# Designing a minibinder against a Cytophagales LytTR-type protein

The target is an HTH LytTR-type domain-containing protein from Cytophagales, and the sequence used may be a single domain of it.

Target sequence: MKTIISMNTFTKSIIPEKLIYNYGKKAVEFNNIKYIESFAGNYSMIRLNGKGYICSSFTLKHYTSKLEGRCNFFLARKGLLLNLEFIQEIVDEKGVKSVRLSTGEVFKLSRRLGSRLIDYLNEN

Starting binder, 65 residues: PSLEELIERLKTEPERSHVIFFRFIKEFARELARVKRQGGNKKAERELRRLFDEAAEIHDELLNQ

Computed backbone of the complex, before any changes:
């Protein structure tokens, strides 16, 4: 059985907030970030809308502390900080939850964090 | 090839930067895993971080050209 949850209630921010990276030298708009994922334990990859990514020597936890709860970012599984504005649907196939972004990426979710995400989206 | 050699190639072969950077990321992950398996040498990890930052900066500049 396949269950699809589409639409979320989050609206895109009209205020251009920016994430500062590269030791304060560079910035990227939050609405251009699709997700941030951990890499090699203590490093992060910031995936941008469109082509490209930013490689960071800062931990995912560093970015989670800056972003979660501010600008539609949600820790959707260990190692994945997701921008909810990019979610197109959440699929539940035989208890395995996955999120698909409007740009085509698909991520499997942990049971607990996936349930938290669905609960969060249903309450908002 | 060493991480330093790959960084130099990023600078001298910008037309192949995406291939070179992908190889750098793979080698970096391998080297970092090796250093951590050997008990974690703070000096070695700091040097790897410096190389990562250098390569990442070059890559970012090339993507924004």
């Amino acid at each position: 059985m396949k269950t699809i949850i589409s639409m979320n209630t989050f609206t895109k921010s009209i205020i251009p907030e920016k994430l500062i990276y590269n030791y304060g030298k560079k910035a990227v708009e939050f609405n251009n970030i699709k997700y941030i994922e951990s890499f090699a334990g203590n490093y992060s990859m910031i995936r941008l809308n469109g082509k490209g990514y930013i490689c960071s020597s800062f931990t995912l936890k560093h970015y989670t502390s800056k972003l979660e709860g501010r600008c539609n970012f949600f820790l959707a599984r260990k190692g994945l900080l997701l921008n909810l504005e990019f979610i197109q649907e959440i699929v539940d196939e035989k208890g395995v939850k996955s999120v698909r972004l409007s740009t085509g990426e698909v991520f499997k979710l942990s049971r607990r964090l996936g349930s938290r995400l669905i609960d969060y989206l249903n309450e908002n | 090839p060493s991480l330093e050699e790959l960084i130099e190639r990023l600078k001298t072969e910008p037309e192949r930067s995406h291939v070179i950077f992908f190889r750098f990321i793979k080698e970096f992950a391998r080297e970092l895993a090796r250093v951590k398996r050997q008990g974690g040498n703070k000096k070695a990890e700091r040097e790897l971080r410096r190389l990562f930052d250098e390569a990442a900066e070059i890559h970012d500049e090339l993507l924004n050209q």

The site lies mostly on the target's strands. Phe39, Tyr43, Met45, Tyr53 and Cys55 offer aromatic and sulfur-containing surface, while Tyr21, Lys26 and the loop residues Asn22 and Ser57 offer polar partners. The binder meets them with helices 2 and 3. Every structure and outcome here is a computed prediction rather than a measurement.

Each design is made from, and compared with, the best one so far, which I call the baseline.

## Polar contacts and helix 3

F22E/E61D is far more likely to bind than the starting sequence, by the model. Binder Phe22 has no steady partner, whereas Glu22 lies against target Tyr53 and hydrogen-bonds to it. Binder Glu61 only grazes target Lys26, while the shorter Asp61 forms a salt bridge with it. Either new interaction could explain the gain, which comes even though binder Asp53 stops packing against target Tyr23. Both changes enter the baseline.

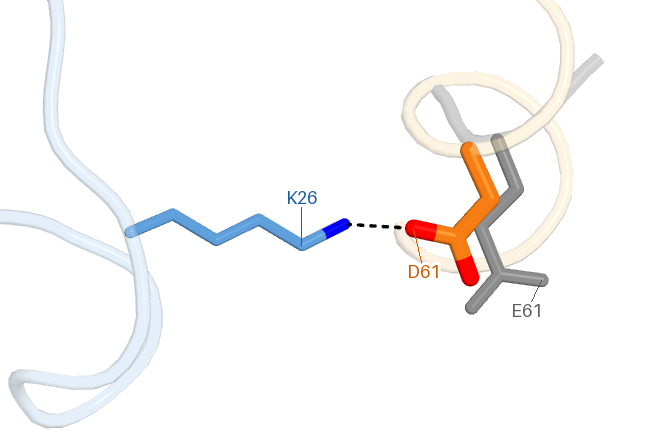
E61D beside target Lys26, with the old side chain in gray, the new one in orange and the target's residues in blue. In every panel, a dashed line is a polar contact in that particular model; the text goes by what most predictions agree on, which may be fewer bonds.

E57Y is far inferior by the score and is dropped. Binder Glu57 only brushes target Asn22 and Lys26, and the tyrosine rests against Lys26, with extra packing appearing elsewhere too. Those added contacts don't explain the result, though removing a negative charge near a lysine may matter.

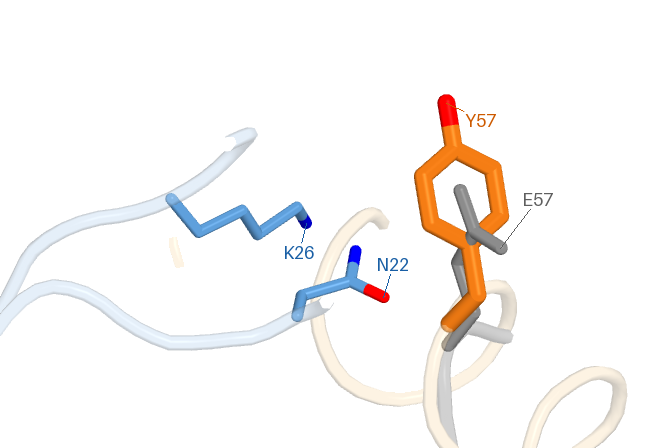
E57Y with target Asn22 and Lys26.

With D53Q/A56M, the model makes binding far less likely. In the baseline, binder Asp53 hydrogen-bonds to target Tyr23 and Ser57, and binder Ala56 sits against target Cys55. The variant cannot be placed reliably on the target. Methionine may be too large for the alanine's space, or glutamine may disturb the hydrogen bonds. Neither change is kept.

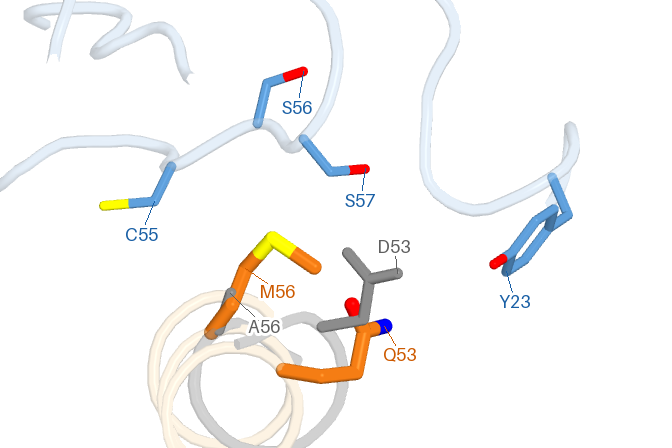
D53Q/A56M with target Tyr23, Cys55, Ser56 and Ser57.

D53I/E57Q also scores as far inferior to the baseline. Binder Ile53 touches target Ser57, but its side chain cannot make the aspartate's hydrogen bonds. Binder Gln57 gains a hydrogen bond to target Asn22, which the glutamate hardly reaches. The lost bonds or the removal of two negative charges could be responsible, and both acids stay.

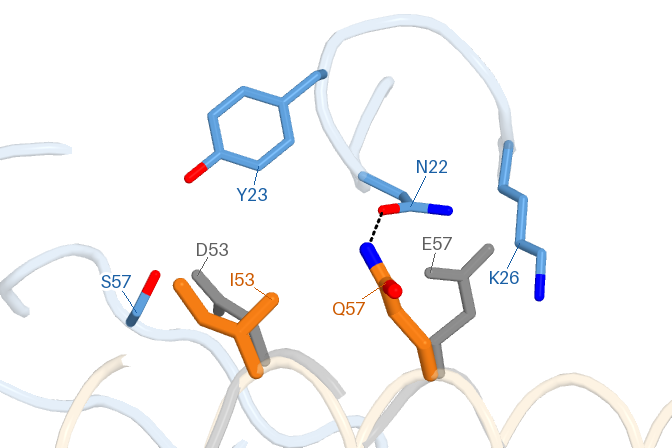
D53I/E57Q among target Asn22, Tyr23, Lys26 and Ser57.

D60G is less likely to bind, by the model, and is set aside. Binder Asp60 packs against target Tyr21 and Lys26, with a hydrogen bond to the first and a salt bridge to the second. Glycine keeps only a faint touch on Lys26. The missing carboxylate is the likely cost, and glycine also tends to destabilize helices.

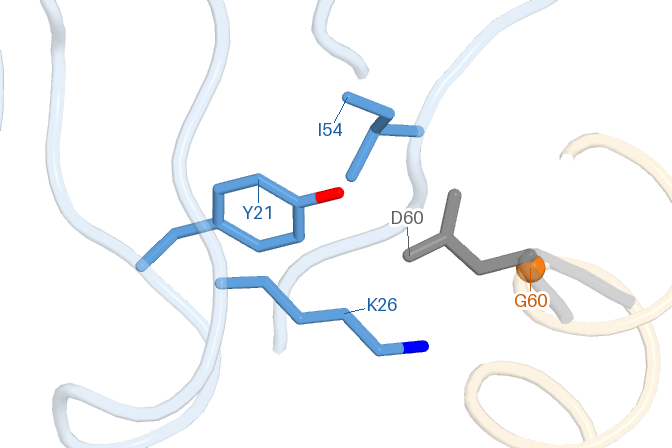
D60G near target Tyr21, Lys26 and Ile54.

By the score, R49L is inferior. Binder Arg49 lies along target Tyr43 and Ser57 and hydrogen-bonds to the Ser57 backbone. With leucine the binder docks differently, and Leu49 meets target Tyr23 and Cys55 instead. This suggests that the arginine, which is retained, helps set the binder's orientation.

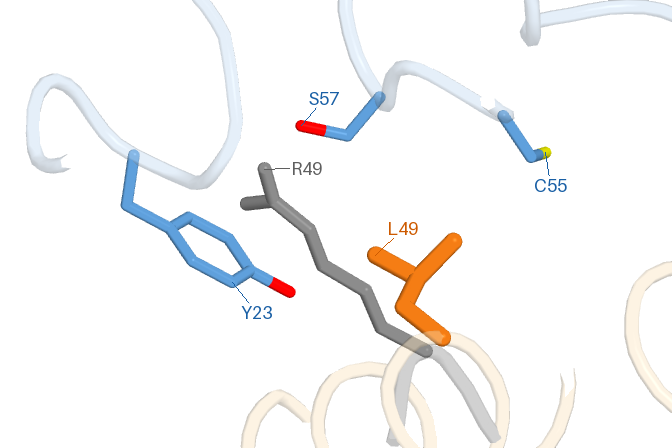
R49L with target Tyr23, Cys55 and Ser57, the old binder overlaid on the new pose.

L48K/D53L lowers the modelled likelihood of binding, so the baseline holds. Binder Leu48 has marginal contact with target Tyr43, and Lys48 finds no steady partner. Binder Leu53 merely skims target Tyr23 and Ser57, where aspartate makes hydrogen bonds. The binder also loses the bond from Arg49 to the target's Ser57 backbone and the contact of Ala56 with target Cys55, so the pair seems to loosen this stretch of helix 3.

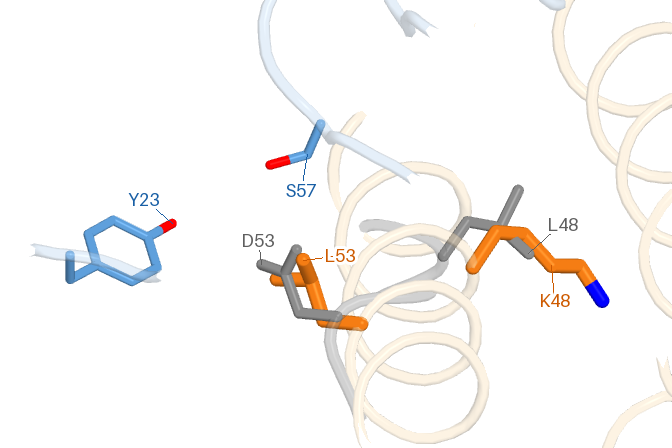
L48K/D53L with target Tyr23 and Ser57.

D60F comes out inferior by the score. The binder's new ring packs against target Lys26 and Ile54, but gives up the salt bridge to Lys26 and the hydrogen bond to target Tyr21. Since both glycine and a large hydrophobe fall short, the polar chemistry is probably what counts here. Binder Asp60 stays.

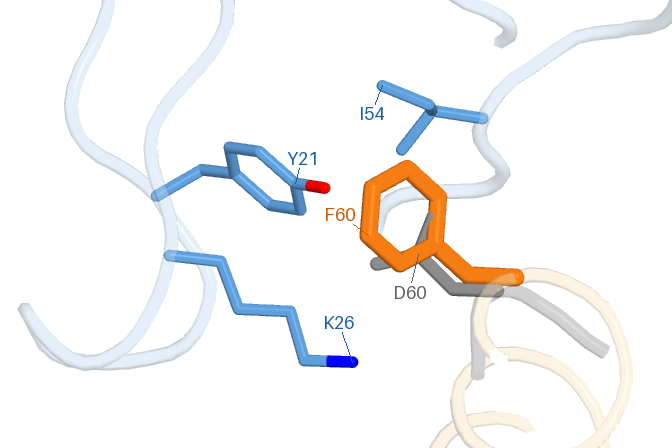
D60F beside target Tyr21, Lys26 and Ile54.

## Helix 2 around target Tyr53

I25L is more likely to bind, by the model, and becomes the baseline. Binder Ile25 contacts target Phe39 and Met45, while Leu25 keeps Phe39 and trades Met45 for Tyr53 and Cys55. The two side chains are the same size, so branching one carbon farther from the backbone presumably fits this surface better. Elsewhere, binder Glu57 gains a hydrogen bond to target Asn22, and binder Ala29 loses touch with target Phe39.

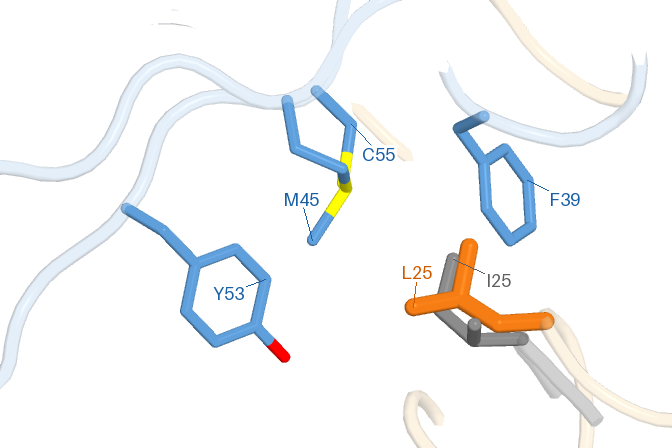
I25L with target Phe39, Met45, Tyr53 and Cys55.

F21M is superior by the score and is carried forward too. Binder Met21 covers target Tyr53 and Cys55, just as the phenylalanine does, while binder Glu57 loses a hydrogen bond to target Asn22 and a salt bridge to target Lys25. The contacts don't account for the gain. A flexible thioether may simply settle here more easily than a rigid ring.

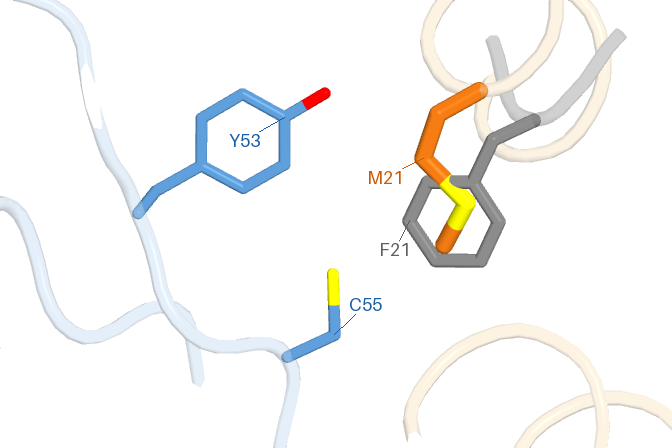
F21M against target Tyr53 and Cys55.

The model finds E22D about as likely to bind as the baseline. Binder Asp22 keeps the hydrogen bond to target Tyr53 without the glutamate's packing, and binder Leu25 picks up target Met45. Either length of acid appears to serve, and Glu22 remains in the binder.

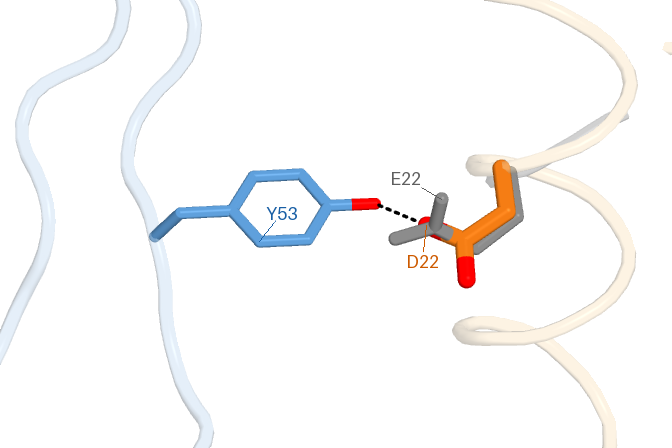
E22D next to target Tyr53.

## The aromatic patch and its borders

F28Y/F52Y is far less likely to bind, by the model, and is discarded. Binder Phe28 and Phe52 both rest on target Phe39 and Tyr43, with Phe52 also reaching target Cys55, Ser56 and Ser57. Adding a hydroxyl to each ring leaves no dependable docked structure. A buried hydroxyl needs room and a hydrogen-bond partner, which one or both sites may lack.

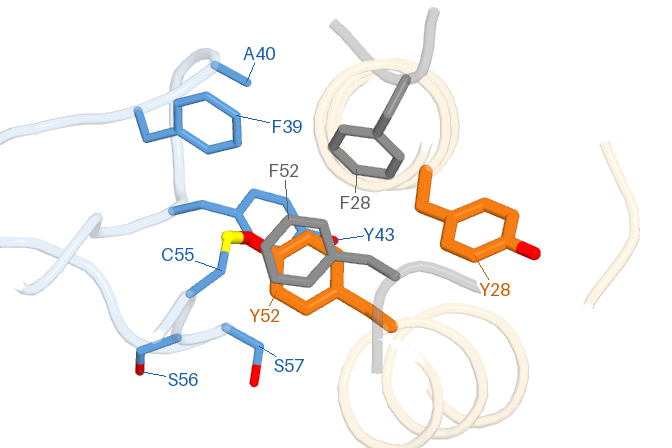
F28Y/F52Y with target Phe39, Ala40, Tyr43, Cys55, Ser56 and Ser57.

The score puts R49I/F52Y far below the baseline, and its placement is uncertain. Isoleucine cannot reproduce binder Arg49's hydrogen bond to the target's Ser57 backbone, and tyrosine again puts a polar group into binder Phe52's broad contact. Since R49L is costly alone, the tyrosine cannot be assumed to bear all the blame. Neither change is adopted.

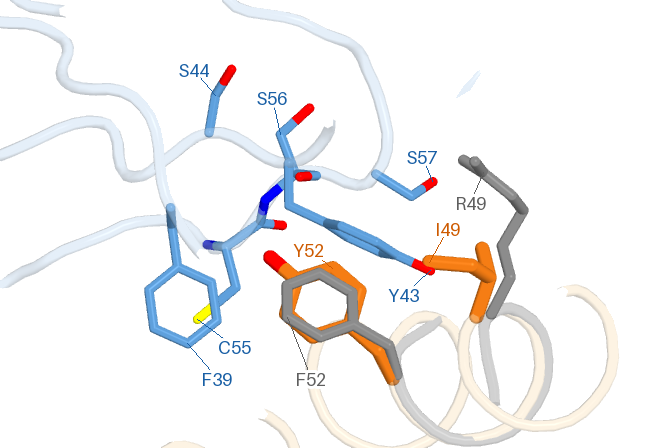
R49I/F52Y laid onto the earlier design's pose, with target Phe39, Tyr43, Ser44, Cys55, Ser56 and Ser57.

For F28V/A56L, binding is far less likely by the model, and no trustworthy complex emerges. Valine is probably too short to replace binder Phe28 on target Phe39 and Tyr43, while leucine may crowd the spot where binder Ala56 meets target Cys55. The effects can't be separated, and the baseline stands.

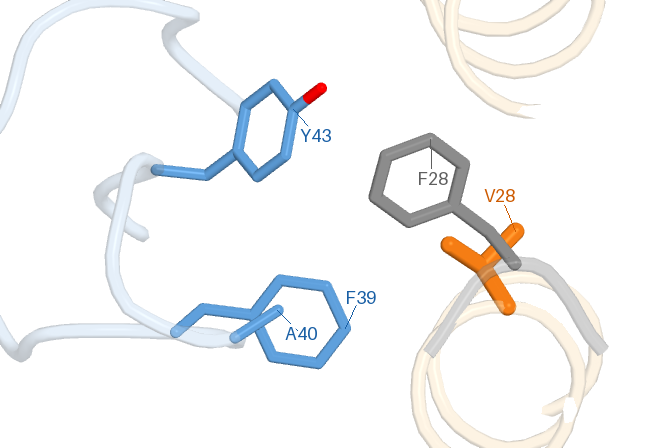
F28V with target Phe39, Ala40 and Tyr43.

H59F is far inferior by the score, so the histidine stays. Binder His59 leans on target Tyr53, and with phenylalanine the binder has no clear docking position. That contact alone doesn't explain so large a drop, although histidine's smaller, more polar ring may be important.

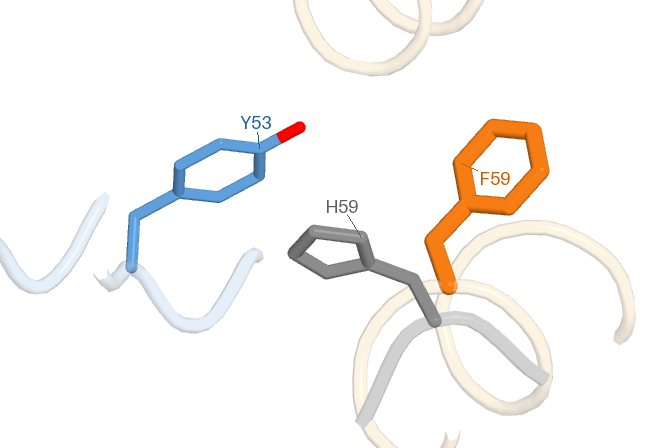
H59F beside target Tyr53.

F52I/L63M makes binding far less likely, by the model, and is not kept. Binder Ile52 holds on to target Tyr43 and Cys55 but loses Phe39, Ser56 and Ser57, and binder Met21 and Leu25 both come away from target Cys55. Binder Leu63 scarcely reaches target Tyr53, and Met63 has no stable contact. The lost ring looks like the main cause, though this pair doesn't isolate it.

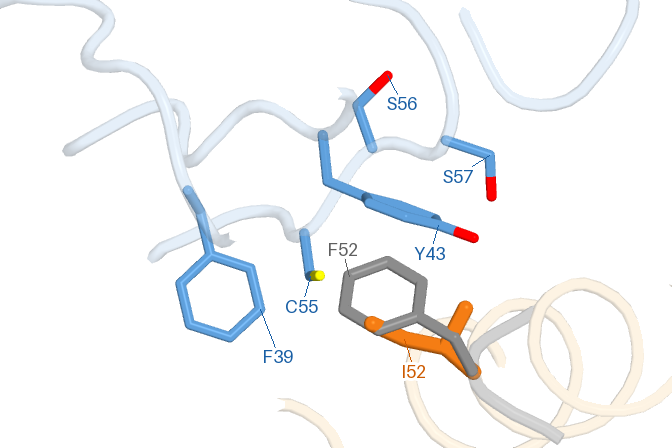
F52I with target Phe39, Tyr43, Cys55, Ser56 and Ser57.

D61W is roughly level with the baseline by the score. Binder Trp61 makes no lasting target contact, so the aspartate's salt bridge to target Lys26 disappears. However, binder Glu57 now pairs with that lysine and hydrogen-bonds to target Asn22, which may compensate. The baseline keeps Asp61.

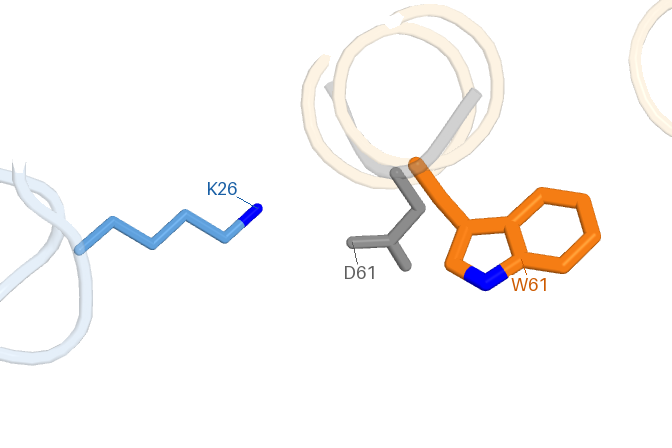
D61W near target Lys26.

By the model, L25A is less likely to bind. Binder Ala25 still touches target Phe39 but cannot reach Tyr53 or Cys55, and binder Glu22 loses its hydrogen bond to target Tyr53. Leucine is retained, and its reach plausibly helps seat this part of helix 2.

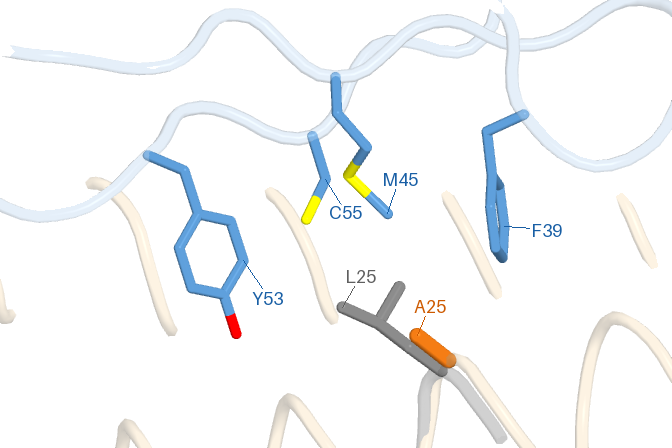
L25A with target Phe39, Met45, Tyr53 and Cys55.

F52L proves far inferior by the score and is rejected. Where binder Phe52 spans target Phe39, Tyr43, Cys55, Ser56 and Ser57, the leucine variant yields no reliable arrangement. This change isolates the position, and it suggests that hydrophobicity is not enough without the broad, flat ring.

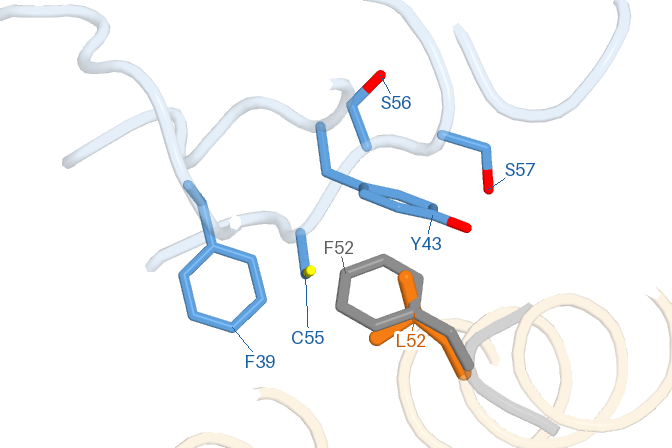
F52L with target Phe39, Tyr43, Cys55, Ser56 and Ser57.

## The interface as a whole

The best design overall is F21M/F22E/I25L/E61D. It has a confidently predicted interface and, by the model, is far more likely to bind than the start.

Its sequence: PSLEELIERLKTEPERSHVIMERFLKEFARELARVKRQGGNKKAERELRRLFDEAAEIHDDLLNQ

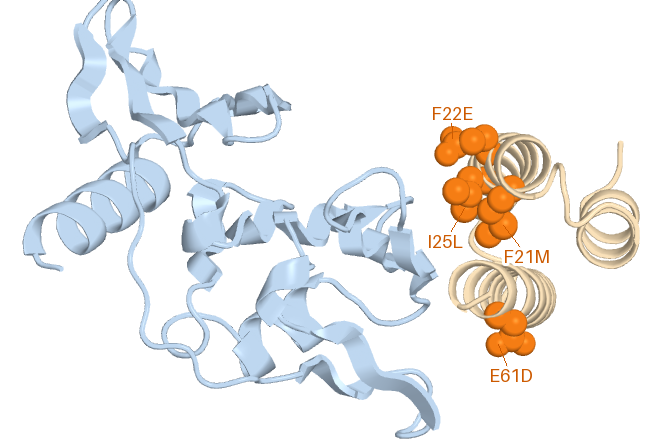
The final complex, with the target in pale blue, the binder in pale orange and side chains that differ from the start as orange spheres.

The predictions favor a closely fitted hydrophobic center. On the binder, that means phenylalanine at 52, with methionine at 21 and leucine at 25 over target Tyr53 and Cys55. Binder Phe28 and the small Ala56 are also worth keeping, though they are only changed in pairs. Binder His59 is strongly preferred to phenylalanine, and binder Leu32, which contacts target Tyr43, is untested.

Around that center, the predictions favor matched polar groups: binder Arg49 for the target's Ser57 backbone, binder Asp60 for target Tyr21 and Lys26, and, on evidence from paired changes, binder Asp53 for target Ser57. Either acid at binder position 22 can hydrogen-bond to target Tyr53. Glutamate is favored over tyrosine at binder position 57, while the salt bridge from binder Asp61 appears replaceable.

For predicted binding, avoid shrinking the binder's side chains at 25 and 52, be wary of hydroxyls on its central rings or bulk at 56, and don't trade its polar contacts at 49, 53 and 60 for hydrophobic packing.